Shaping a nanobody against a Helicobacter Bro-N domain

A patch of protein surface that mixes oily side chains with charged ones poses an awkward problem: a binder has to cover the first kind without stranding the second away from water. The Bro-N domain-containing protein from Helicobacter presented such a patch, built mostly from helices. The binder was a nanobody of 118 residues. All the complexes described here were modeled, and every binding outcome was a prediction drawn from those models.

Target sequence: MQLQVFNHKDLGQVRVIGDNENPLFCLRDICEVLEIGNVSDVKNAINREFEGGVDLIYPIQDSLGRTQQATFITEPQLYFVLMRSDKPKAKPFRQWVVNEVLPSC

Starting nanobody: QVQLVESGGGLVQAGGSLRLSCVVSGSYSRILVLGWYRQAPGKQRELVAAIILDRHIMYVDSVKGRFTISKDNAKKTVYLQMNSLKPEDTADYFCNLQALSGDDDDVWGQGTQVTVSS

Folding the sequences together gives this model.
């Protein structure tokens, strides 16, 4: 799977692997956009709701070219996170993903 | 363009049952999330149950085993069956639709009141 990086001037960056039928979103990037400091709480919420939980870990390269292990979540898991969030960026992020990110995959 | 109309609320004694309905009308592309929220007096609106991508059904912990969300595509209606009702379930219940892009990509109904007496 090839990594795609999407940038939004106001929301920030999201890394995506897979395709528009089965996209996977970097969880840390989502938490950064939403200003969620505790990524583990988000993982725990997903694990409680989704059978199989959050177990998609893929190597990606950081800005320095070093390989890092990153957790990825599915599209239903992303919408689960966004619909529960009271953060002001949750709605514009969903709109950006649906209207621009996914069609470009 | 998209309108949501809730019905089925009312007064019920603890332990009783109610079935809420939400009729979806108008034109929309694809539904991402269709669900129920509630708001008790003086509290923030909270999620109750939702259907994500027409596949994944979720409930808040306090209603698991008592409430059931379902949908009838032919009638464009989403339901919330509420069993074993408790006074803590007293709230205004709102239907919410999140769809793909368009003018109405996050739509709320006007709500229906549920009051559970002890």
């Amino acid at each position: 799977m090839q990594l795609q990086v999407f940038n939004h001037k106001d929301l920030g960056q999201v890394r995506v692997i897979g395709d528009n039928e089965n996209p996977l979103f970097c969880l840390r990037d989502i938490c950064e956009v939403l200003e969620i400091g505790n990524v583990s709480d988000v993982k725990n919420a997903i694990n409680r709701e989704f059978e199989g939980g959050v177990d998609l870990i893929y190597p990606i390269q950081d800005s320095l070219g070093r390989t890092q292990q990153a957790t990825f979540i599915t599209e239903p898991q992303l919408y689960f996170v966004l619909m529960r969030s009271d953060k002001p960026k949750a709605k514009p992020f969903r709109q950006w993903v649906v209207n621009e990110v996914l069609p470009s995959c | 363009q998209v309108q949501l109309v809730e019905s089925g609320g009312g007064l019920v004694q603890a332990g009783g049952s109610l079935r809420l309905s939400c009729v979806v009308s108008g034109s929309y592309s694809r539904i991402l999330v269709l669900g129920w929220y509630r708001q008790a007096p003086g509290k923030q609106r909270e999620l109750v149950a939702a259907i994500i991508l027409d596949r994944h059904i979720m409930y808040v912990d306090s209603v698991k085993g008592r409430f059931t969300i379902s949908k009838d595509n032919a009638k464009k209606t989403v339901y919330l069956q509420m069993n074993s009702l408790k006074p803590e379930d007293t709230a205004d219940y709102f239907c919410n639709l999140q769809a793909l892009s368009g003018d109405d990509d996050d739509v709320w109904g006007q709500g229906t009141q549920v009051t559970v007496s002890s």

Residues are numbered sequentially along each chain, without an antibody numbering scheme. At the start, the nanobody's CDR1 and CDR2 loops covered target residues P76, Y79, F80 and M83, while CDR3 lay along the target helix bearing K91, R94, Q95 and V98. Each variant was made from the best design so far and compared with it.

The first change was Y to H at position 59, in CDR2, where the tyrosine only grazed target E49. Predicted binding was essentially unchanged, and the starting design was kept. Histidine made the same marginal contact, suggesting that little depended on this side chain.

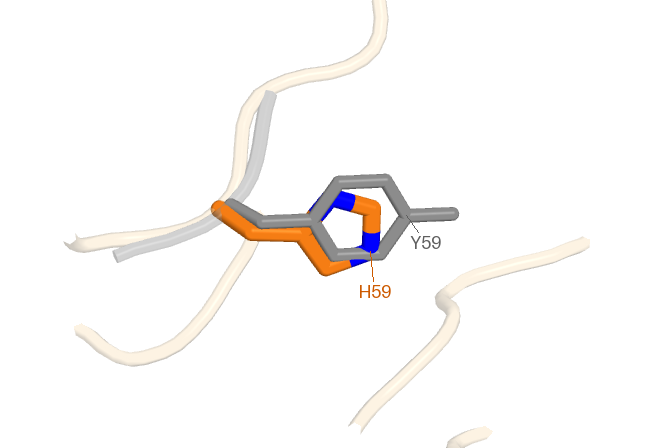
Y to H at position 59, with no target residue near enough to draw; close-ups show the old side chain in gray, the new in orange and target residues in blue. Only one of the repeated predictions is pictured each time, with dashes for its possible hydrogen bonds; a bond that most other predictions lack is treated as absent in the text.

Variant 2 changed L to K at position 100, a CDR3 residue resting against target V98. It ranked better and became the best design so far. Lysine still touched V98, as its hydrocarbon stem allows, but no new contact explained the gain.

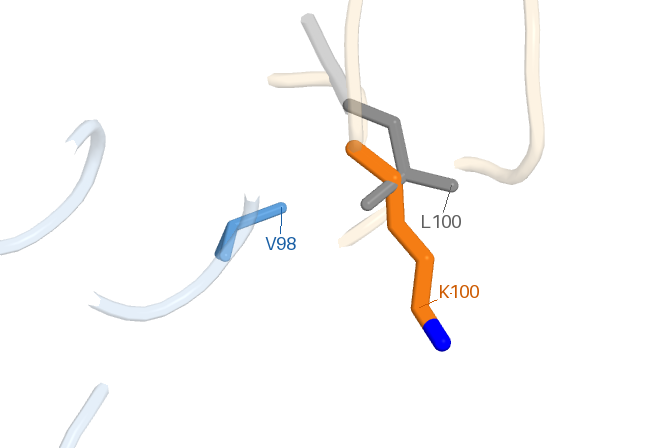
L to K at position 100, with target V98.

Next came L to Y at position 53, in CDR2, where leucine lay against target E75, P76 and Y79. The change was predicted to impair binding severely. No reliable complex emerged, so the idea that the larger ring was hard to accommodate remained a guess.

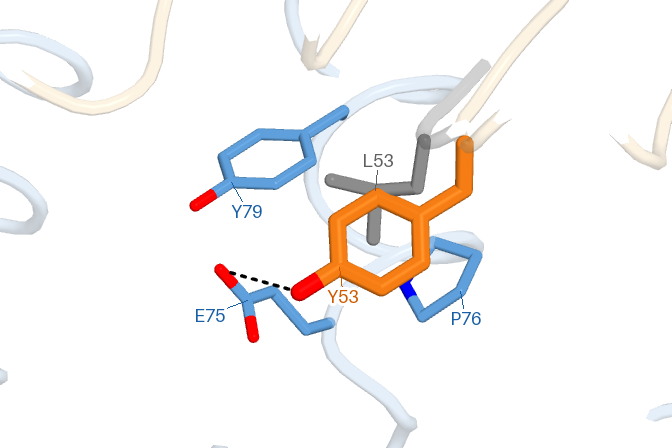
L to Y at position 53, with target E75, P76 and Y79.

In CDR1, the nanobody's L32 spanned target Y79 and V98. Variant 4, L to F at position 32, ranked far worse. Phenylalanine kept only V98, and although CDR3 gained polar contacts, binder I52 and L53 lost target P76, and binder H56 lost its hydrogen bond to target E49. The rigid ring may have disturbed the seating of CDR2.

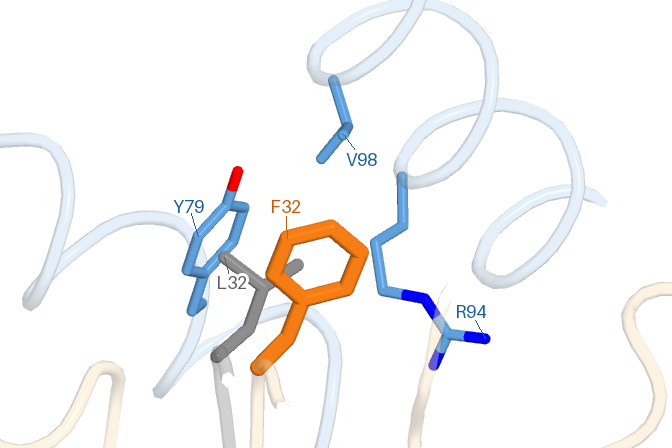
L to F at position 32, with target Y79, R94 and V98.

Variant 5 combined L to Q at position 32, K to R at position 100 and S to W at position 101. The leucine had touched target Y79 and V98, the lysine V98, and the serine, faintly, N99. This combination ranked worse. Glutamine retained both contacts, arginine added a hydrogen bond to the V98 backbone, and tryptophan found no steady partner. A polar amide between nonpolar neighbors was a plausible cost, though no single change could be blamed.

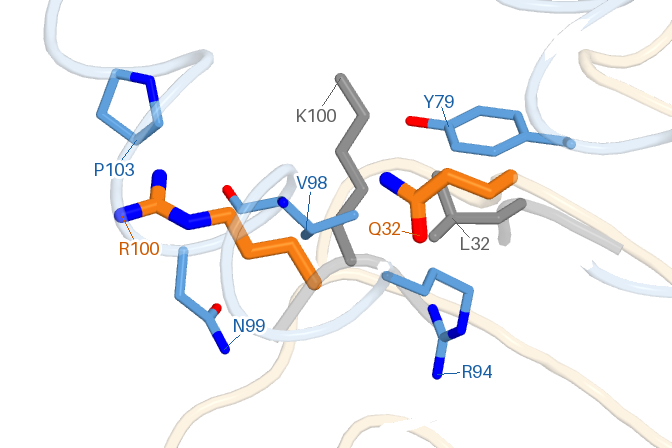
L to Q at position 32 and K to R at position 100, with target Y79, R94, V98, N99 and P103.

The sixth variant carried Q to D at position 98, in CDR3, where glutamine had leaned on target R94 and hydrogen-bonded to it. Binding was predicted to be impaired, even though aspartate formed a salt bridge with R94. A charge pays heavily for shedding its water, and here the pairing perhaps did not cover the cost.

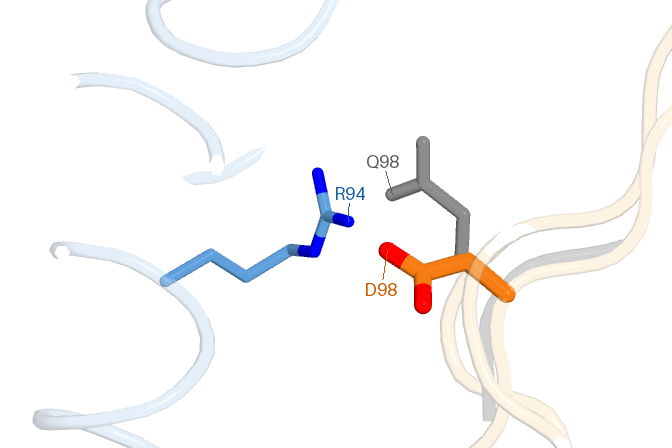
Q to D at position 98, with target R94.

The nanobody's I52, in CDR2, contacted target P76, Y79, F80 and M83 together. Variant 7 changed I to L at position 52 and ranked worse. Leucine reached only F80 and M83. The two side chains are isomers, so the likely cause was shape: moving the branch one carbon outward gave up part of the patch.

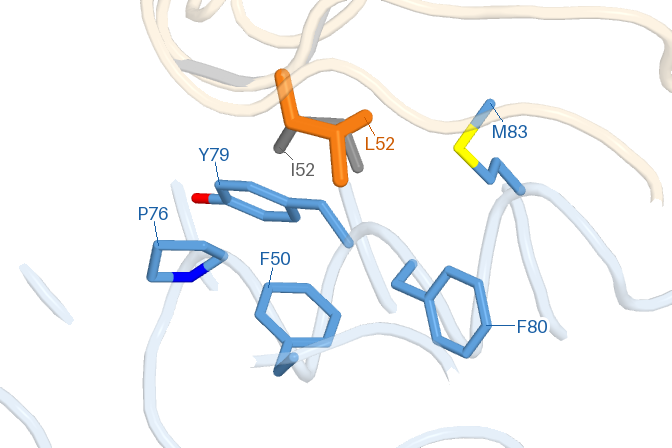
I to L at position 52, with target F50, P76, Y79, F80 and M83.

Variant 8 brought together L to I at position 32, I to A at position 52 and D to S at position 106. The first two residues had covered the nonpolar surface around target Y79, and the aspartate, in CDR3, had formed a salt bridge with target K91. The variant ranked far worse and could not be placed reliably on the target. Shrinking residue 52 could have left a cavity, but the three effects were inseparable.

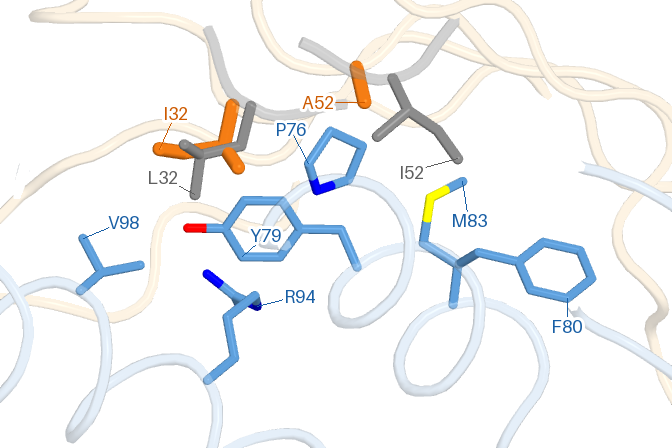
L to I at position 32 and I to A at position 52, with target P76, Y79, F80, M83, R94 and V98.

The ninth variant changed A to E at position 50, M to K at position 58 and A to V at position 99. In CDR2, the alanine had touched target M83 and the methionine E49 and F80; the CDR3 alanine had just brushed R94. Together the changes were predicted to impair binding greatly, and the binding mode was left uncertain. Two new charges beside a nonpolar patch may have been responsible.

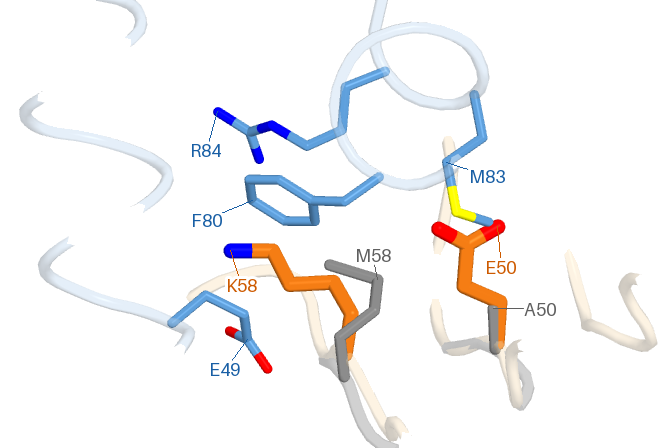
A to E at position 50 and M to K at position 58, with the variant laid onto the earlier design's pose beside target E49, F80, M83 and R84.

Variant 10 altered CDR3 with Q to W at position 98, K to V at position 100 and D to Q at position 105. The glutamine had hydrogen-bonded to target R94, the lysine had touched V98, and the aspartate had made a salt bridge with R94 and a hydrogen bond with Q95. The set was predicted to improve binding, and all three changes were carried forward.

Tryptophan now lay against target Y79, L82, M83 and R94, whereas the valine and the new glutamine hardly met the target. Binder R30 gained a salt bridge with target E75, and binder D106 lost one with K91. Burial of the broad indole ring was an attractive explanation, although this variant did not isolate it.

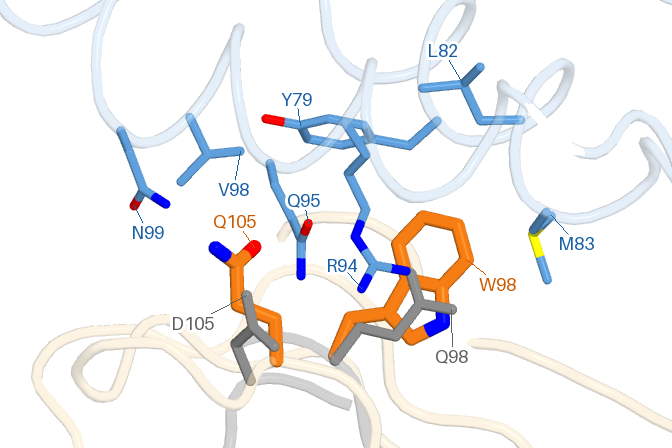
Q to W at position 98 and D to Q at position 105, with target Y79, L82, M83, R94, Q95, V98 and N99.

In variant 11 the changes were L to M at position 32, I to T at position 52 and L to T at position 53. All three original residues had touched target Y79, among other neighbors. It ranked far worse, with no dependable model of the complex. The smaller, more polar threonines may have covered the patch poorly, though the methionine could also have contributed.

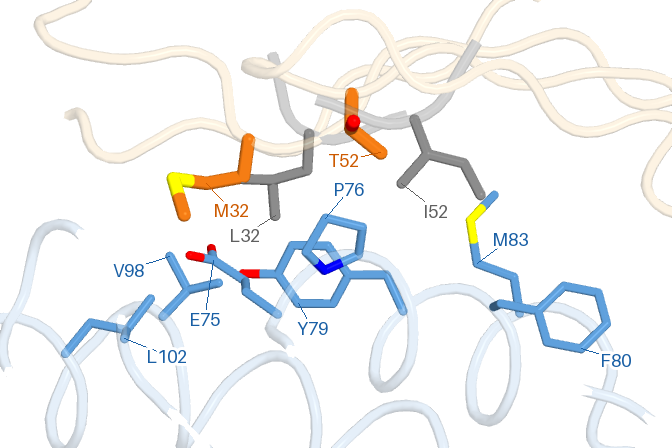
L to M at position 32 and I to T at position 52, with target E75, P76, Y79, F80, M83, V98 and L102.

Variant 12 changed D to A at position 104, a CDR3 residue with no persistent target contact. It ranked better and became the best design so far. Alanine settled against target Q95 and V98, and its backbone hydrogen-bonded to N99; binder V33 also gained contact with target Y79. Replacing a water-seeking carboxylate with a methyl group probably let the loop approach the helix.

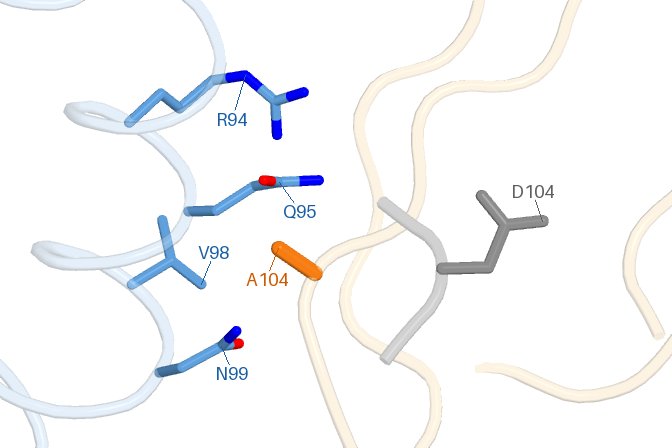
D to A at position 104, with the old binder laid onto the new pose beside target R94, Q95, V98 and N99.

Variant 13 combined A to S at position 50, I to L at position 52 and L to Y at position 53, residues that had together covered target E75, P76, Y79, F80 and M83. A large impairment of binding was predicted. Serine kept M83, and tyrosine kept its predecessor's contacts while hydrogen-bonding to E75, so the ring could fit in this setting. Leucine again missed P76 and Y79. The changes at 52 and 53 had each ranked worse alone, and either could have contributed here.

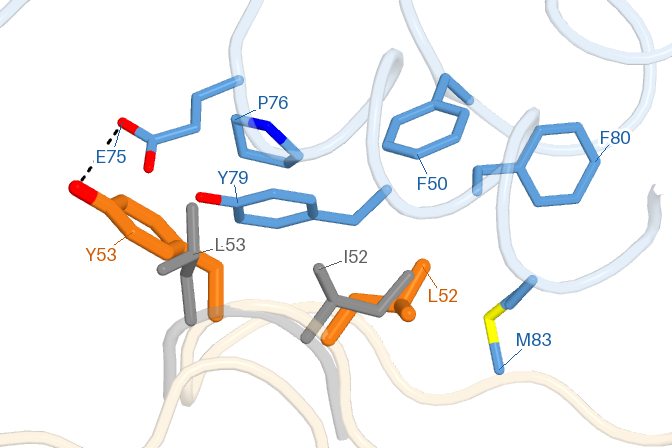
I to L at position 52 and L to Y at position 53, with target F50, E75, P76, Y79, F80 and M83.

The nanobody's H56, in CDR2, lay against target E49 and F50 and hydrogen-bonded to E49. Variant 14, H to G at position 56, ranked far worse. Only a faint contact with F50 survived. Glycine removed both the ring and its hydrogen bond, and may also have loosened the loop.

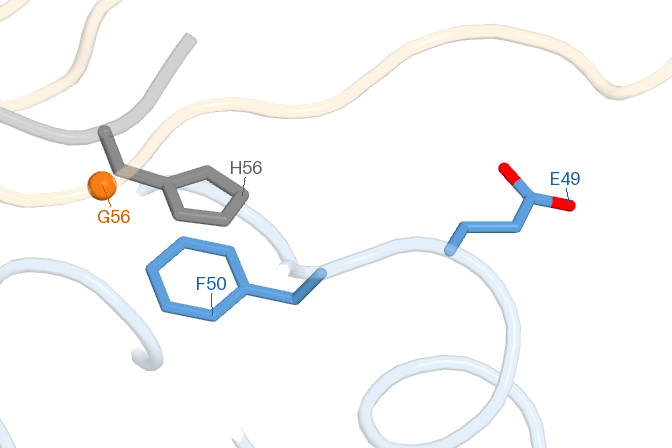
H to G at position 56, with target E49 and F50.

Variant 15 replaced the same residue at the E49 and F50 edge of the target, this time with H to Y at position 56. It ranked about level, so histidine stayed. Tyrosine lost the hydrogen bond but touched target F50 and P76, while binder K64 formed a salt bridge with target E49. Taken with glycine, this suggested that ring packing mattered more than that particular hydrogen bond, although the new salt bridge may have compensated.

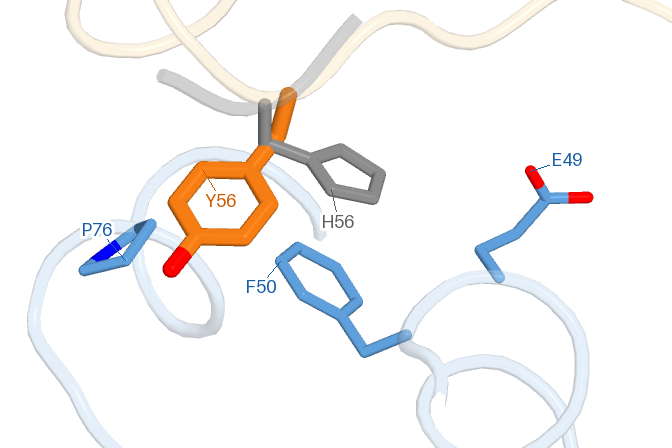
H to Y at position 56, with target E49, F50 and P76.

Variant 16 changed I to Q at position 52, where isoleucine touched target P76, Y79, F80 and M83. This was predicted to impair binding sharply. Glutamine hydrogen-bonded to the P76 backbone but gave up Y79 and F80, and binder H56 lost hold of target E49. One hydrogen bond was apparently a poor exchange for contact with two aromatic residues.

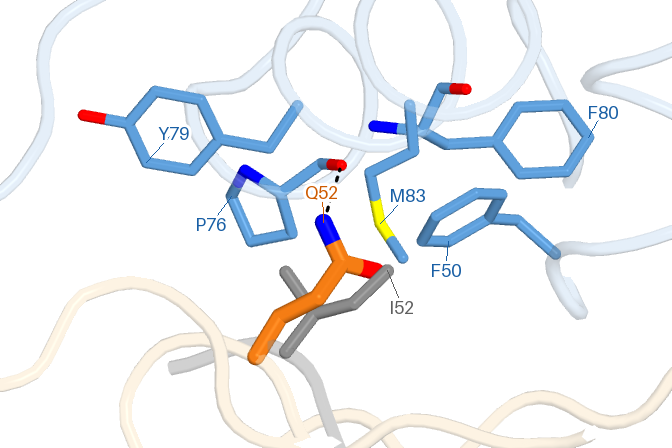
I to Q at position 52, with target F50, P76, Y79, F80 and M83.

Then came W to K at position 98, replacing the ring that lay against target Y79, L82, M83 and R94. The variant ranked far worse. Lysine touched only R94, a like charge, and binder A104 lost its contacts with target V98 and N99. This single change supported the inference that tryptophan anchored CDR3.

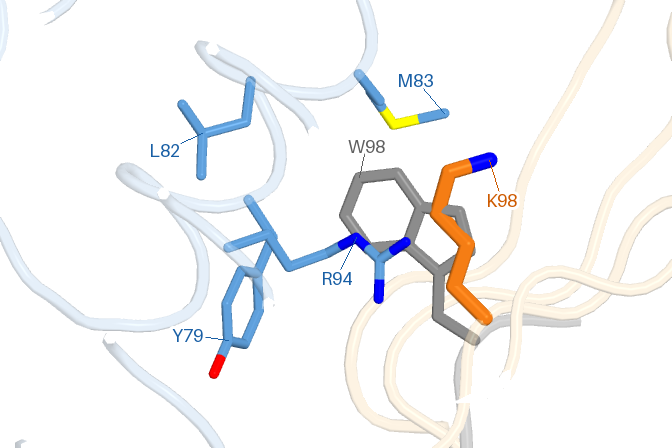
W to K at position 98, with target Y79, L82, M83 and R94.

Variant 18 changed L to Y at position 32, between target Y79 and V98. Predicted binding was greatly impaired. Tyrosine kept both contacts, but neighboring binder V33 lost target Y79. The contacts explained this only in part, though the similar result with phenylalanine suggested that an aromatic ring was too bulky here.

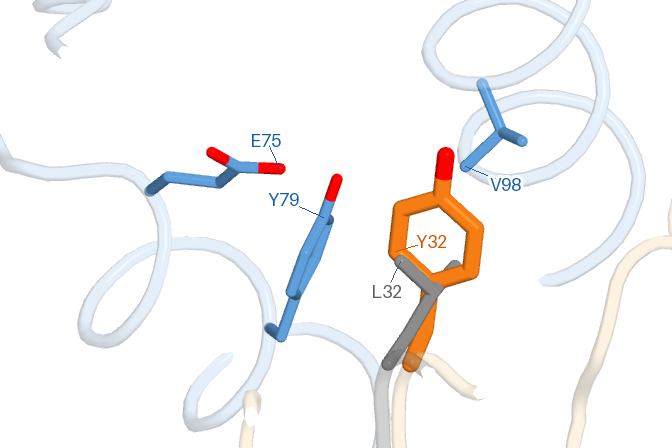
L to Y at position 32, with target E75, Y79 and V98.

Variant 19 changed I to W at position 52, again replacing the isoleucine seated on target P76, Y79, F80 and M83. It ranked far worse. Tryptophan touched F50, Y79, F80 and M83 and hydrogen-bonded to the P76 backbone. Other contacts shifted, however: binder R30 lost its salt bridge to target E75, binder L32 left Y79, and binder H56 lost its hydrogen bond to E49. The large ring probably gained its contacts by displacing its neighbors.

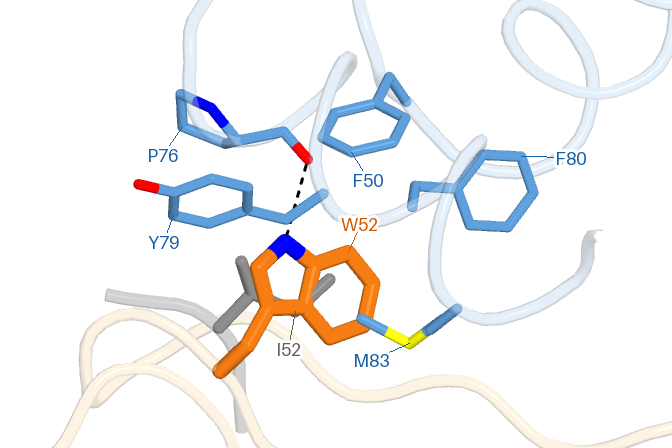
I to W at position 52, with target F50, P76, Y79, F80 and M83.

The best design overall was variant 12, which ranked far better than the start and had a confidently predicted interface. Its four differences all lay in CDR3: Q to W at position 98, L to V at position 100, D to A at position 104 and D to Q at position 105.

Final nanobody: QVQLVESGGGLVQAGGSLRLSCVVSGSYSRILVLGWYRQAPGKQRELVAAIILDRHIMYVDSVKGRFTISKDNAKKTVYLQMNSLKPEDTADYFCNLWAVSGDAQDVWGQGTQVTVSS

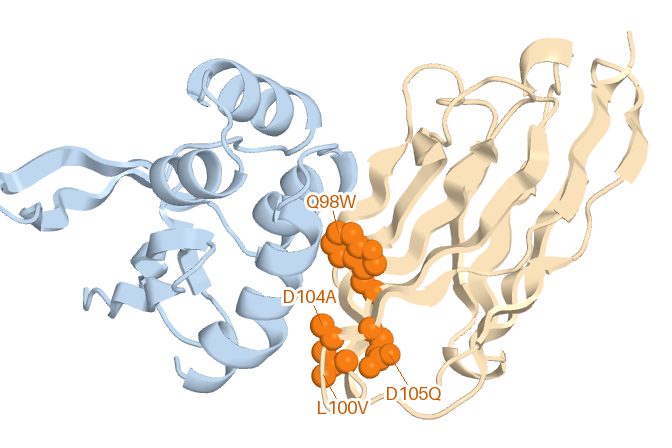
The final complex, with the target in pale blue, the binder in pale orange and side chains differing from the start as orange spheres.

Against this target, the predictions favored closely fitted nonpolar cover for P76, Y79, F80 and M83. On the binder, that meant isoleucine at position 52, leucines at 32 and 53, and a ring, histidine or tyrosine, at 56 beside target F50. In CDR3 they favored a large aromatic side chain at 98, reaching target Y79, L82, M83 and R94, and a small uncharged one at 104 against the helix. Salt bridges from binder R30 to target E75 and binder D106 to target R94 accompanied this core, but their worth was not isolated. The predictions disfavored aromatic rings at 32 and 52, tyrosine at 53, glycine at 56, either charge at 98, and polar contacts gained at the expense of nonpolar fit.